# Reshaping a minibinder for a DUF4279 protein

Target, a DUF4279 domain-containing protein from Pseudomonadota: MYMINITIGLSGTDPKTGQEIWLSKIEKKNESEYNIDRLIFLMDRVLDDAVKFGGDNGLEGVRNYHVQLLVGISSDEEDNIRPSFQLSPRIISRLSAAGASFDFDPYV

Starting binder, 63 residues: MKLVKSVKVEDGKVIITVSPDVLNISQKLIVIGDKVKIIFKSDEGSEELEVDKNLIIRVEFEN

In silico complex, binder last:
């Protein structure tokens, strides 16, 4: 068993100011267990939290921010062990609706 | 150097096994229709795959 840190956030450009912002960000520190379902849940939560930035168009309105979903996982374990991950058609569909690219850094 | 070690398709899932040298994995929808591009990056280069977006995409690291 080892402790991991998970950072998931949706980063974009505020169309009003032109500045980079986090539309949503979730950090989990010192998790004792990692699994793919946990990661999927957190990705869904980040997307849910960002919906308000789309106004009347919901997640599709988030496209105005030109967003990227960033996922970083780090651990205090040896550097030759890296967590796997999984993307479902549902998560890909939500990313597509938001116009989001995706970026995954195990052991950031 | 080869970053993608194997690709296996079974039961609606594509399982991609990659080198531990991969430092970053990104995804863009760059092909119109049913494909997504997955990009695996290391210090020395990158490798790309196009994968059916209707499959569950699993990435595992070779030990």
């Amino acid at each position: 068993m080892y402790m991991i840190n998970i950072t998931i956030g949706l980063s974009g450009t505020d169309p009003k100011t032109g500045q980079e912002i986090w539309l949503s960000k979730i950090e989990k520190k010192n998790e004792s267990e990692y699994n793919i379902d946990r990661l999927i849940f957190l990705m869904d939560r980040v997307l849910d939290d960002a919906v308000k930035f789309g106004g009347d168009n919901g997640l599709e309105g988030v496209r105005n921010y030109h967003v990227q979903l960033l996922v970083g996982i780090s651990s205090d374990e040896e550097d030759n062990i890296r967590p796997s991950f999984q993307l479902s058609p549902r998560i890909i569909s939500r990313l597509s609706a938001a116009g989001a690219s995706f970026d995954f850094d195990p052991y950031v | 150097m080869k970053l993608v070690k194997s690709v296996k398709v079974e039961d609606g899932k594509v399982i991609i096994t990659v080198s531990p040298d991969v430092l970053n994995i990104s995804q863009k929808l760059i092909v119109i229709g049913d494909k997504v591009k997955i990009i695996f990056k290391s210090d020395e280069g990158s490798e790309e795959l196009e994968v059916d977006k209707n499959l569950i995409i699993r990435v595992e690291f070779e030990n």

The site includes two target strands, around Phe85 and Phe102, a helix bearing Ile92, and loops bearing Arg82 and Tyr107. The starting binder pairs backbone to backbone with both strands. Below, residues numbered 80 or higher are the target's, and the rest are the binder's.

All structures and outcomes are computed, not measured. Each candidate is compared with the baseline, the best design so far, and replaces it only by improving on it.

## 1. I57T and R58H

Ile57 pairs with the Leu87 backbone, and Arg58 hydrogen-bonds to Gln86. After I57T and R58H, is binding predicted to be more or less avid?

Result: Far less avid. No reliable pose emerges, and neither substitution can be blamed individually.

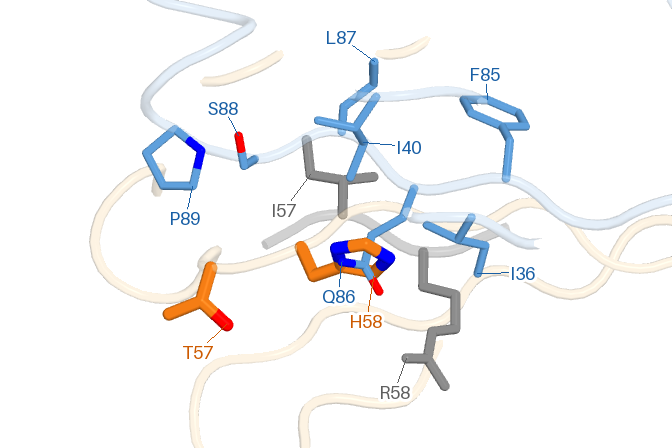
I57T and R58H overlaid on the earlier pose near Gln86 and Leu87, with old side chains gray, new ones orange and target residues blue. In every panel, a dashed line is a polar contact in that particular model; the description keeps to bonds found in a majority of the models.

## 2. P20N

Loop residue Pro20 makes a backbone hydrogen bond to Arg82. Would P20N make predicted binding worse or better?

Result: Much better, and this becomes the baseline. Asn20 only grazes Arg82, but Gln27 gains packing on Phe104. Removing proline's constraint may let the neighbouring strand settle.

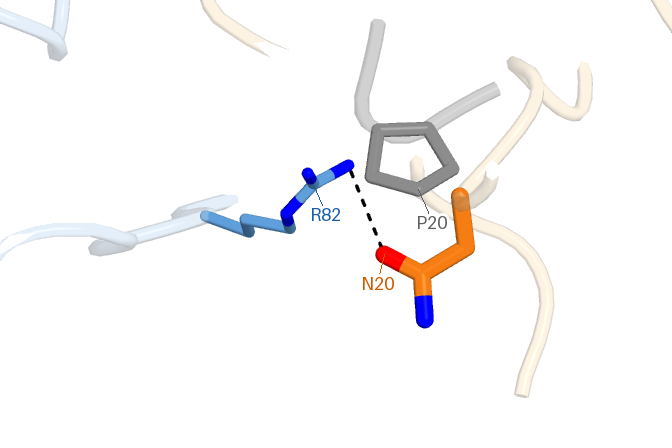
P20N beside Arg82.

## 3. N24Y

Loop residue Asn24 lightly touches Tyr107. What is the computed consequence of N24Y?

Result: Sharply reduced binding, with no dependable pose. This version of the loop may not accommodate a large ring.

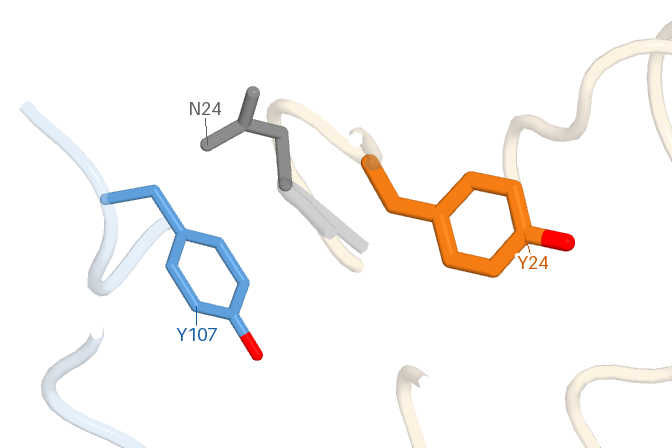
N24Y overlaid on the earlier pose near Tyr107.

## 4. V36L

Strand residue Val36 brushes Ile92. Is V36L a stronger binder in the model?

Result: No, much weaker. Leu36 packs on Ile92, but Gln27 loses its packing and backbone bond with Phe104. The added bulk may disturb strand pairing.

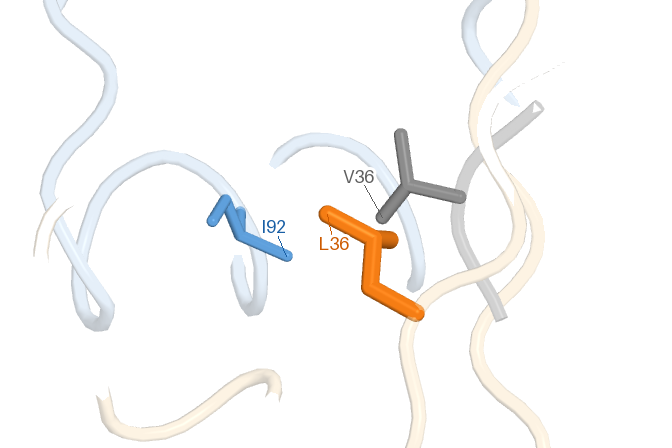
V36L beside Ile92.

## 5. L29N

Leu29 packs on Phe85 and Phe102 and pairs with the latter's backbone. Would L29N be expected to improve our hit?

Result: No, a setback. The pose shifts, and Asn29 instead contacts Ala100 and hydrogen-bonds to the Gly99 backbone. A polar amide probably suits the aromatic patch poorly.

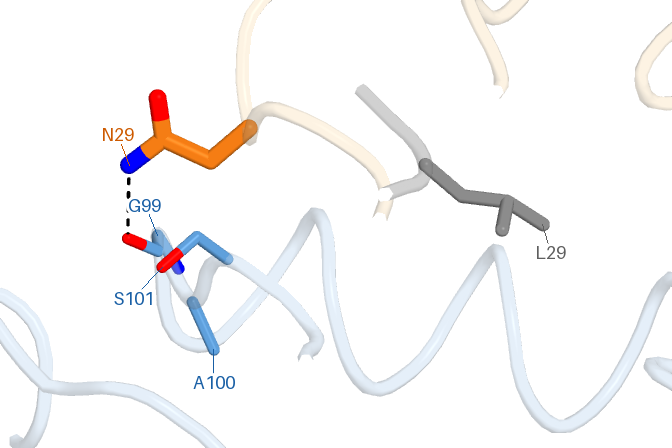
L29N near Gly99 and Ala100, with the old binder overlaid on the new pose.

## 6. V31I and L49I

Val31 packs on Ser96, while Leu49 has no lasting target contact. Is the prediction for V31I with L49I stronger, weaker or unchanged?

Result: Weaker. Ile31 additionally reaches Ile92 and Leu95, but the Gln27–Phe104 and Lys28–Asp103 packing disappears. Either substitution could be responsible.

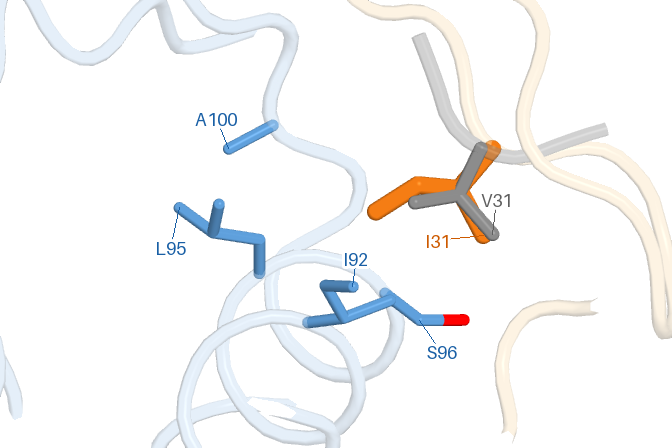
V31I beside Ile92, Leu95 and Ser96.

## 7. L23P, Q27P and V31I

Leu23 grazes Arg82, and Val31 meets Ser96. Gln27 packs on Phe85 and Phe104, pairing with the latter's backbone. After L23P, Q27P and V31I, is modelled binding more or less avid?

Result: More avid, and all three carry forward. Pro23 makes no stable contact, Pro27 keeps glutamine's contacts, Ile31 again extends along the helix, and Ile25 gains a backbone bond to Tyr107. The prolines may stiffen a useful shape, though no substitution is isolated.

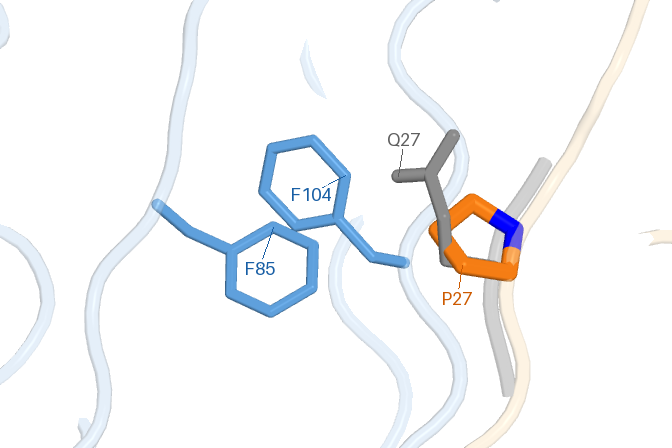
Q27P beside Phe85 and Phe104.

## 8. I31Y

Ile31 rests on Ile92, Leu95 and Ser96. Would I31Y make predicted binding worse or better?

Result: Much worse. Tyr31 keeps those contacts and bonds to the Ala100 backbone, but the Ile25–Tyr107 bond and Leu29–Phe85 packing vanish. The ring may be too bulky to leave the strand properly seated.

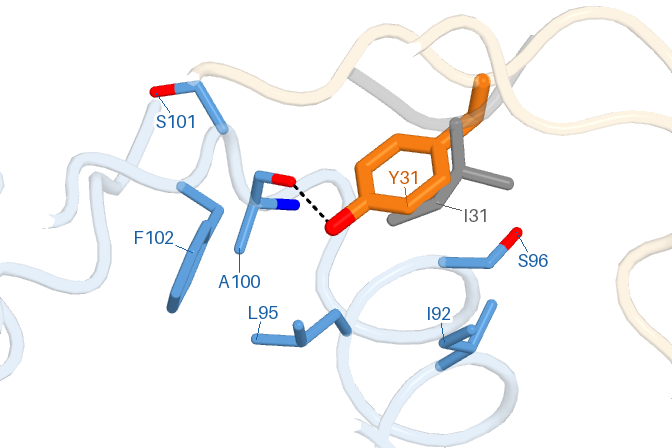
I31Y beside Ile92, Leu95, Ser96 and Ala100.

## 9. P27V

Pro27 packs on Phe85 and Phe104. What is the computed consequence of P27V?

Result: Essentially unaltered binding, so proline stays. Val27 loses packing on Phe104 but keeps its backbone bond and the Phe85 contact. Another compact hydrophobic residue apparently suffices.

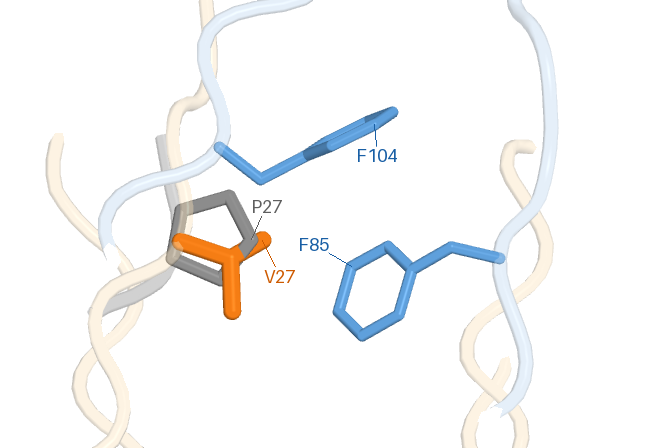
P27V beside Phe85 and Phe104.

## 10. N24Y and R58H

Asn24 skims Tyr107, while Arg58 packs on and hydrogen-bonds to Gln86. Is N24Y with R58H a stronger binder in the model?

Result: Yes, and it becomes the baseline. Tyr24 packs on Tyr107, His58 preserves both Gln86 interactions, and Leu29 trades Phe85 for Ile92. Both substitutions appeared in earlier losing candidates, so context matters. Perhaps the new prolines help position the tyrosine.

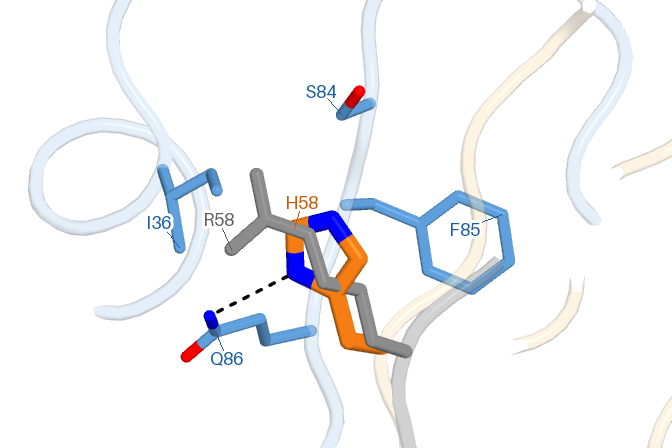
R58H beside Phe85 and Gln86.

## 11. K13L and E62R

Lys13 brushes Gln86, and Glu62 makes a backbone bond to Arg82. Would K13L with E62R be expected to improve our hit?

Result: No, a large setback. Leu13 remains marginal, while Arg62 loses stable contact. Repulsion from Arg82 is plausible, though untested on its own.

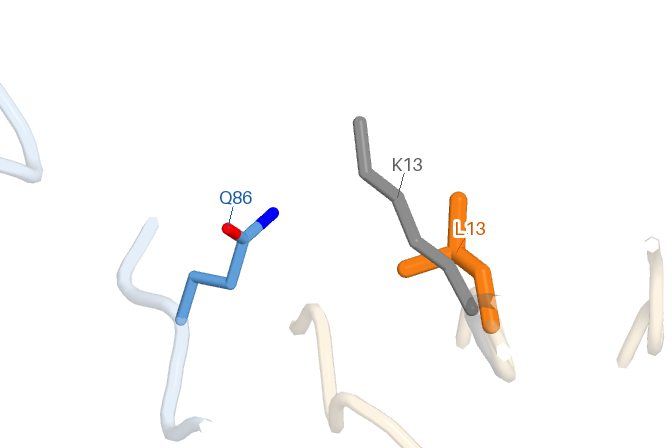
K13L beside Gln86.

## 12. L55I and V59A

Leu55 grazes Leu87 and Pro89, while Val59 packs on and pairs with Phe85. Is the prediction for L55I with V59A stronger, weaker or unchanged?

Result: Weaker. Both positions keep their contacts, and Ile55 also brushes Ile92. Alanine may cover Phe85 less fully, but the contacts leave the cause open.

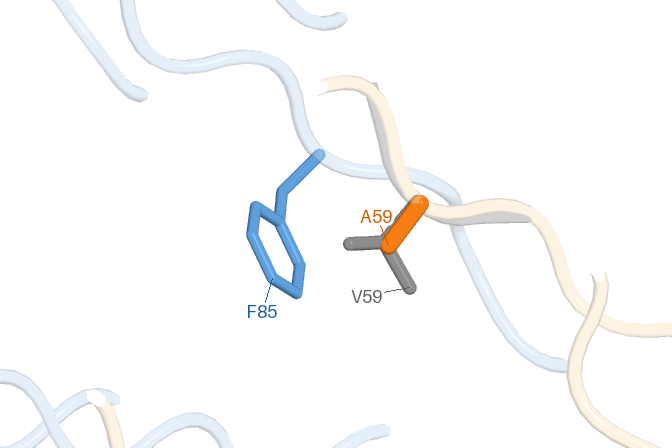
V59A beside Phe85.

## 13. P27A, V36T and L55V

Pro27 packs on Phe85 and Phe104, Val36 skims Ile92, and Leu55 skims Leu87 and Pro89. After P27A, V36T and L55V, is modelled binding more or less avid?

Result: Far less avid. Thr36 and Val55 remain marginal, and Ala27 loses packing on Phe104. Val27 lost that too without penalty, so the combined reduction in hydrophobic bulk is a likelier cause.

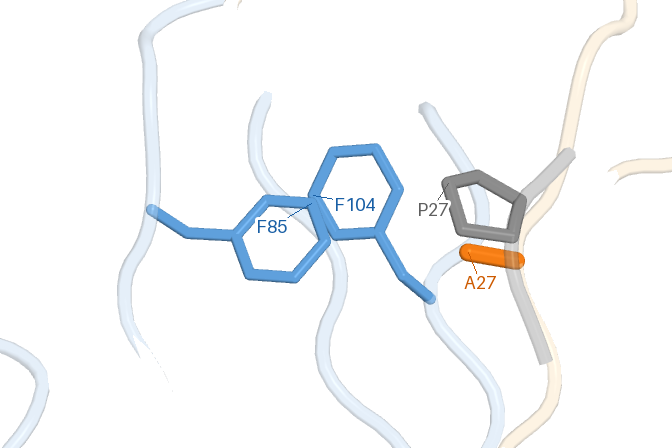
P27A beside Phe85 and Phe104.

## 14. Y24N

Tyr24 packs on Tyr107. Would Y24N make predicted binding worse or better?

Result: Worse. Asn24 has no lasting target contact. This lone reversal shows that tyrosine contributes in this baseline, probably through ring-to-ring packing.

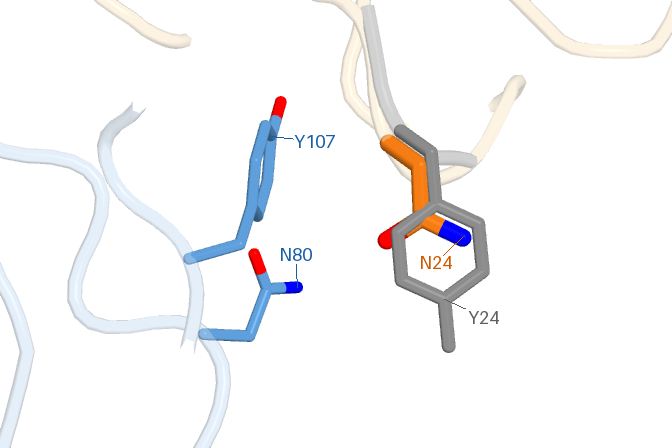
Y24N near Asn80 and Tyr107.

## 15. N20Q, F61L and E62Y

Asn20 grazes Arg82, Phe61 packs on Arg82, Phe104 and Pro106, and Glu62 bonds to Arg82. What is the computed consequence of N20Q, F61L and E62Y?

Result: Greatly reduced binding. Gln20 and Leu61 lose Arg82, while Tyr62 packs on it without the backbone bond. A poorer hold on this arginine may be the shared cause.

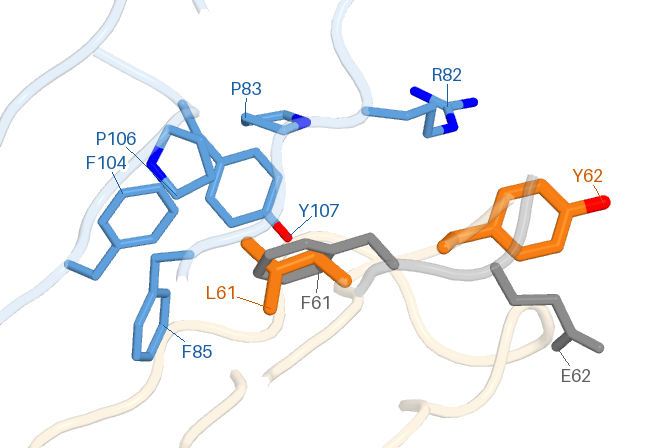
F61L and E62Y near Arg82, Phe104 and Pro106.

## 16. P27E and K53Q

Pro27 sits against Phe85 and Phe104, and Lys53 brushes Pro89. Is P27E with K53Q a stronger binder in the model?

Result: No, much weaker, with no convincing pose. Glutamine was tolerated at 27, so burying a charge among aromatic rings is the suspected problem, although K53Q may contribute.

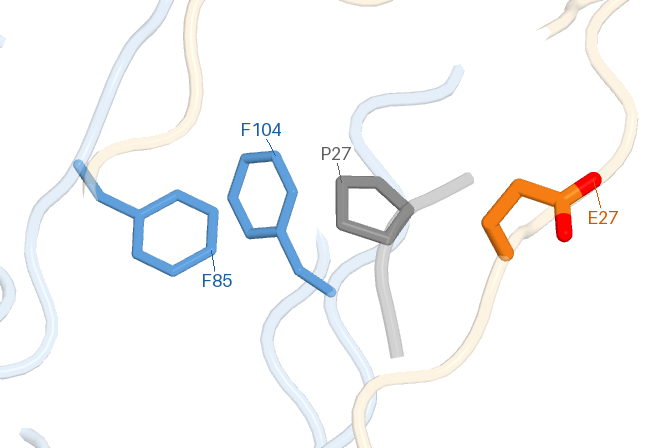
P27E beside Phe85 and Phe104.

## 17. I30T, N54D and E60D

Ile30, Asn54 and Glu60 lightly touch Ser101, Pro89 and Ser84, respectively. Would I30T, N54D and E60D be expected to improve our hit?

Result: No, a large setback. Asp60 hydrogen-bonds to Ser84 and the other two remain marginal, but the Phe61–Pro106 packing and Glu62–Arg82 bond disappear. The new bond may pull the strand's end out of position.

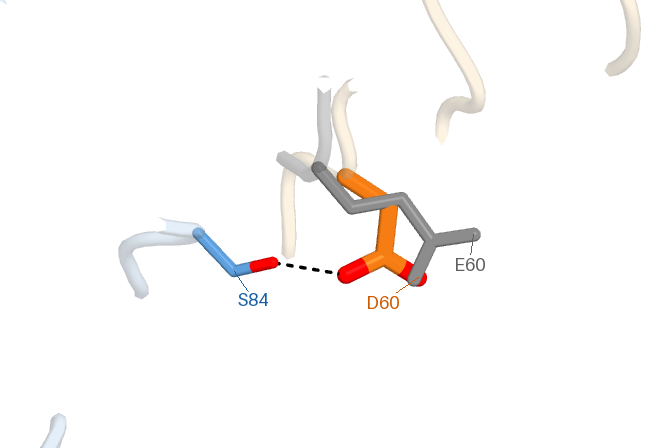
E60D beside Ser84.

## 18. Y24N, D43E and H58R

Tyr24 packs on Tyr107, Asp43 lacks stable target contact, and His58 engages Gln86. Is the prediction for Y24N, D43E and H58R stronger, weaker or unchanged?

Result: Weaker. Asn24 packs on Tyr107 this time, Glu43 stays uninvolved, and Arg58 retains the Gln86 interactions. Y24N alone also costs predicted binding, so losing the ring may be explanation enough.

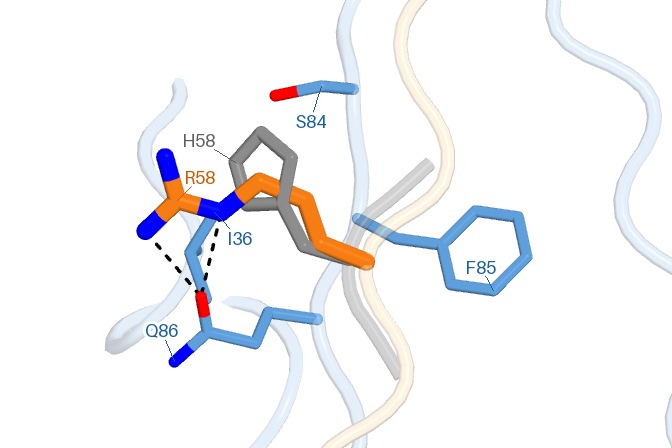
H58R beside Phe85 and Gln86.

## 19. I25M and L29Y

Ile25 makes a backbone bond to Tyr107, and Leu29 packs on Ile92 and Phe102. After I25M and L29Y, is modelled binding more or less avid?

Result: Far less avid. Met25 loses stable contact, Tyr29 trades Ile92 for Leu87, and neither Pro27 nor Val59 still packs on Phe85. The ring may wedge the interface apart, though I25M could share responsibility.

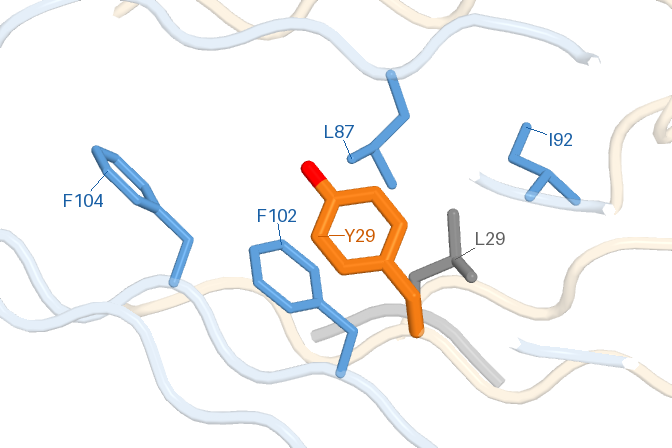
L29Y near Leu87, Ile92 and Phe102.

## What this target wants

Candidate 10 is the best overall, with predicted binding far above the start. It carries P20N, L23P, N24Y, Q27P, V31I and R58H.

Final sequence: MKLVKSVKVEDGKVIITVSNDVPYISPKLIIIGDKVKIIFKSDEGSEELEVDKNLIIHVEFEN

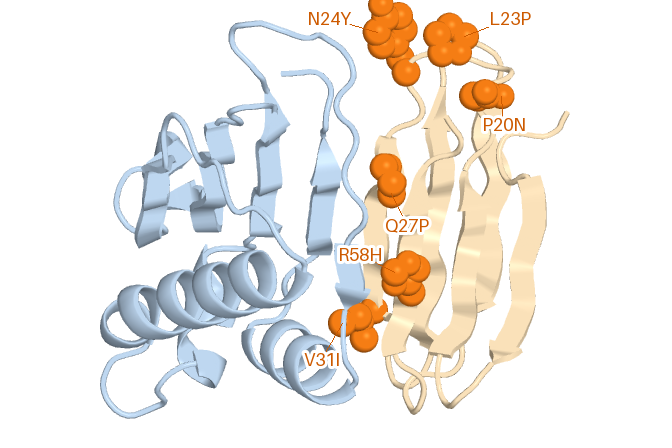
The final complex, target pale blue and binder pale orange, with changed side chains as orange spheres.

The predictions favor backbone pairing along both target strands: binder positions 27 and 29 with Phe104 and Phe102, and 57 and 59 with Leu87 and Phe85. Modestly sized hydrophobic side chains suit this core, with proline or valine at 27, leucine at 29, isoleucine at 31 against the helix, and valine at 36 and 59.

At the edges, they favor asparagine over proline at 20, and tyrosine at 24 against Tyr107, though only in the later background. Histidine and arginine at 58 both hydrogen-bond to Gln86. The best design also keeps Phe61 and Glu62 against Arg82, and Ser26 bonded to Asp103.

They disfavor asparagine at 29 and extra bulk at 31 or 36. Glutamate at 27, tyrosine at 29 and arginine at 62 also look risky, though each appears only alongside another substitution. A new local contact tends not to pay when established contacts are lost elsewhere.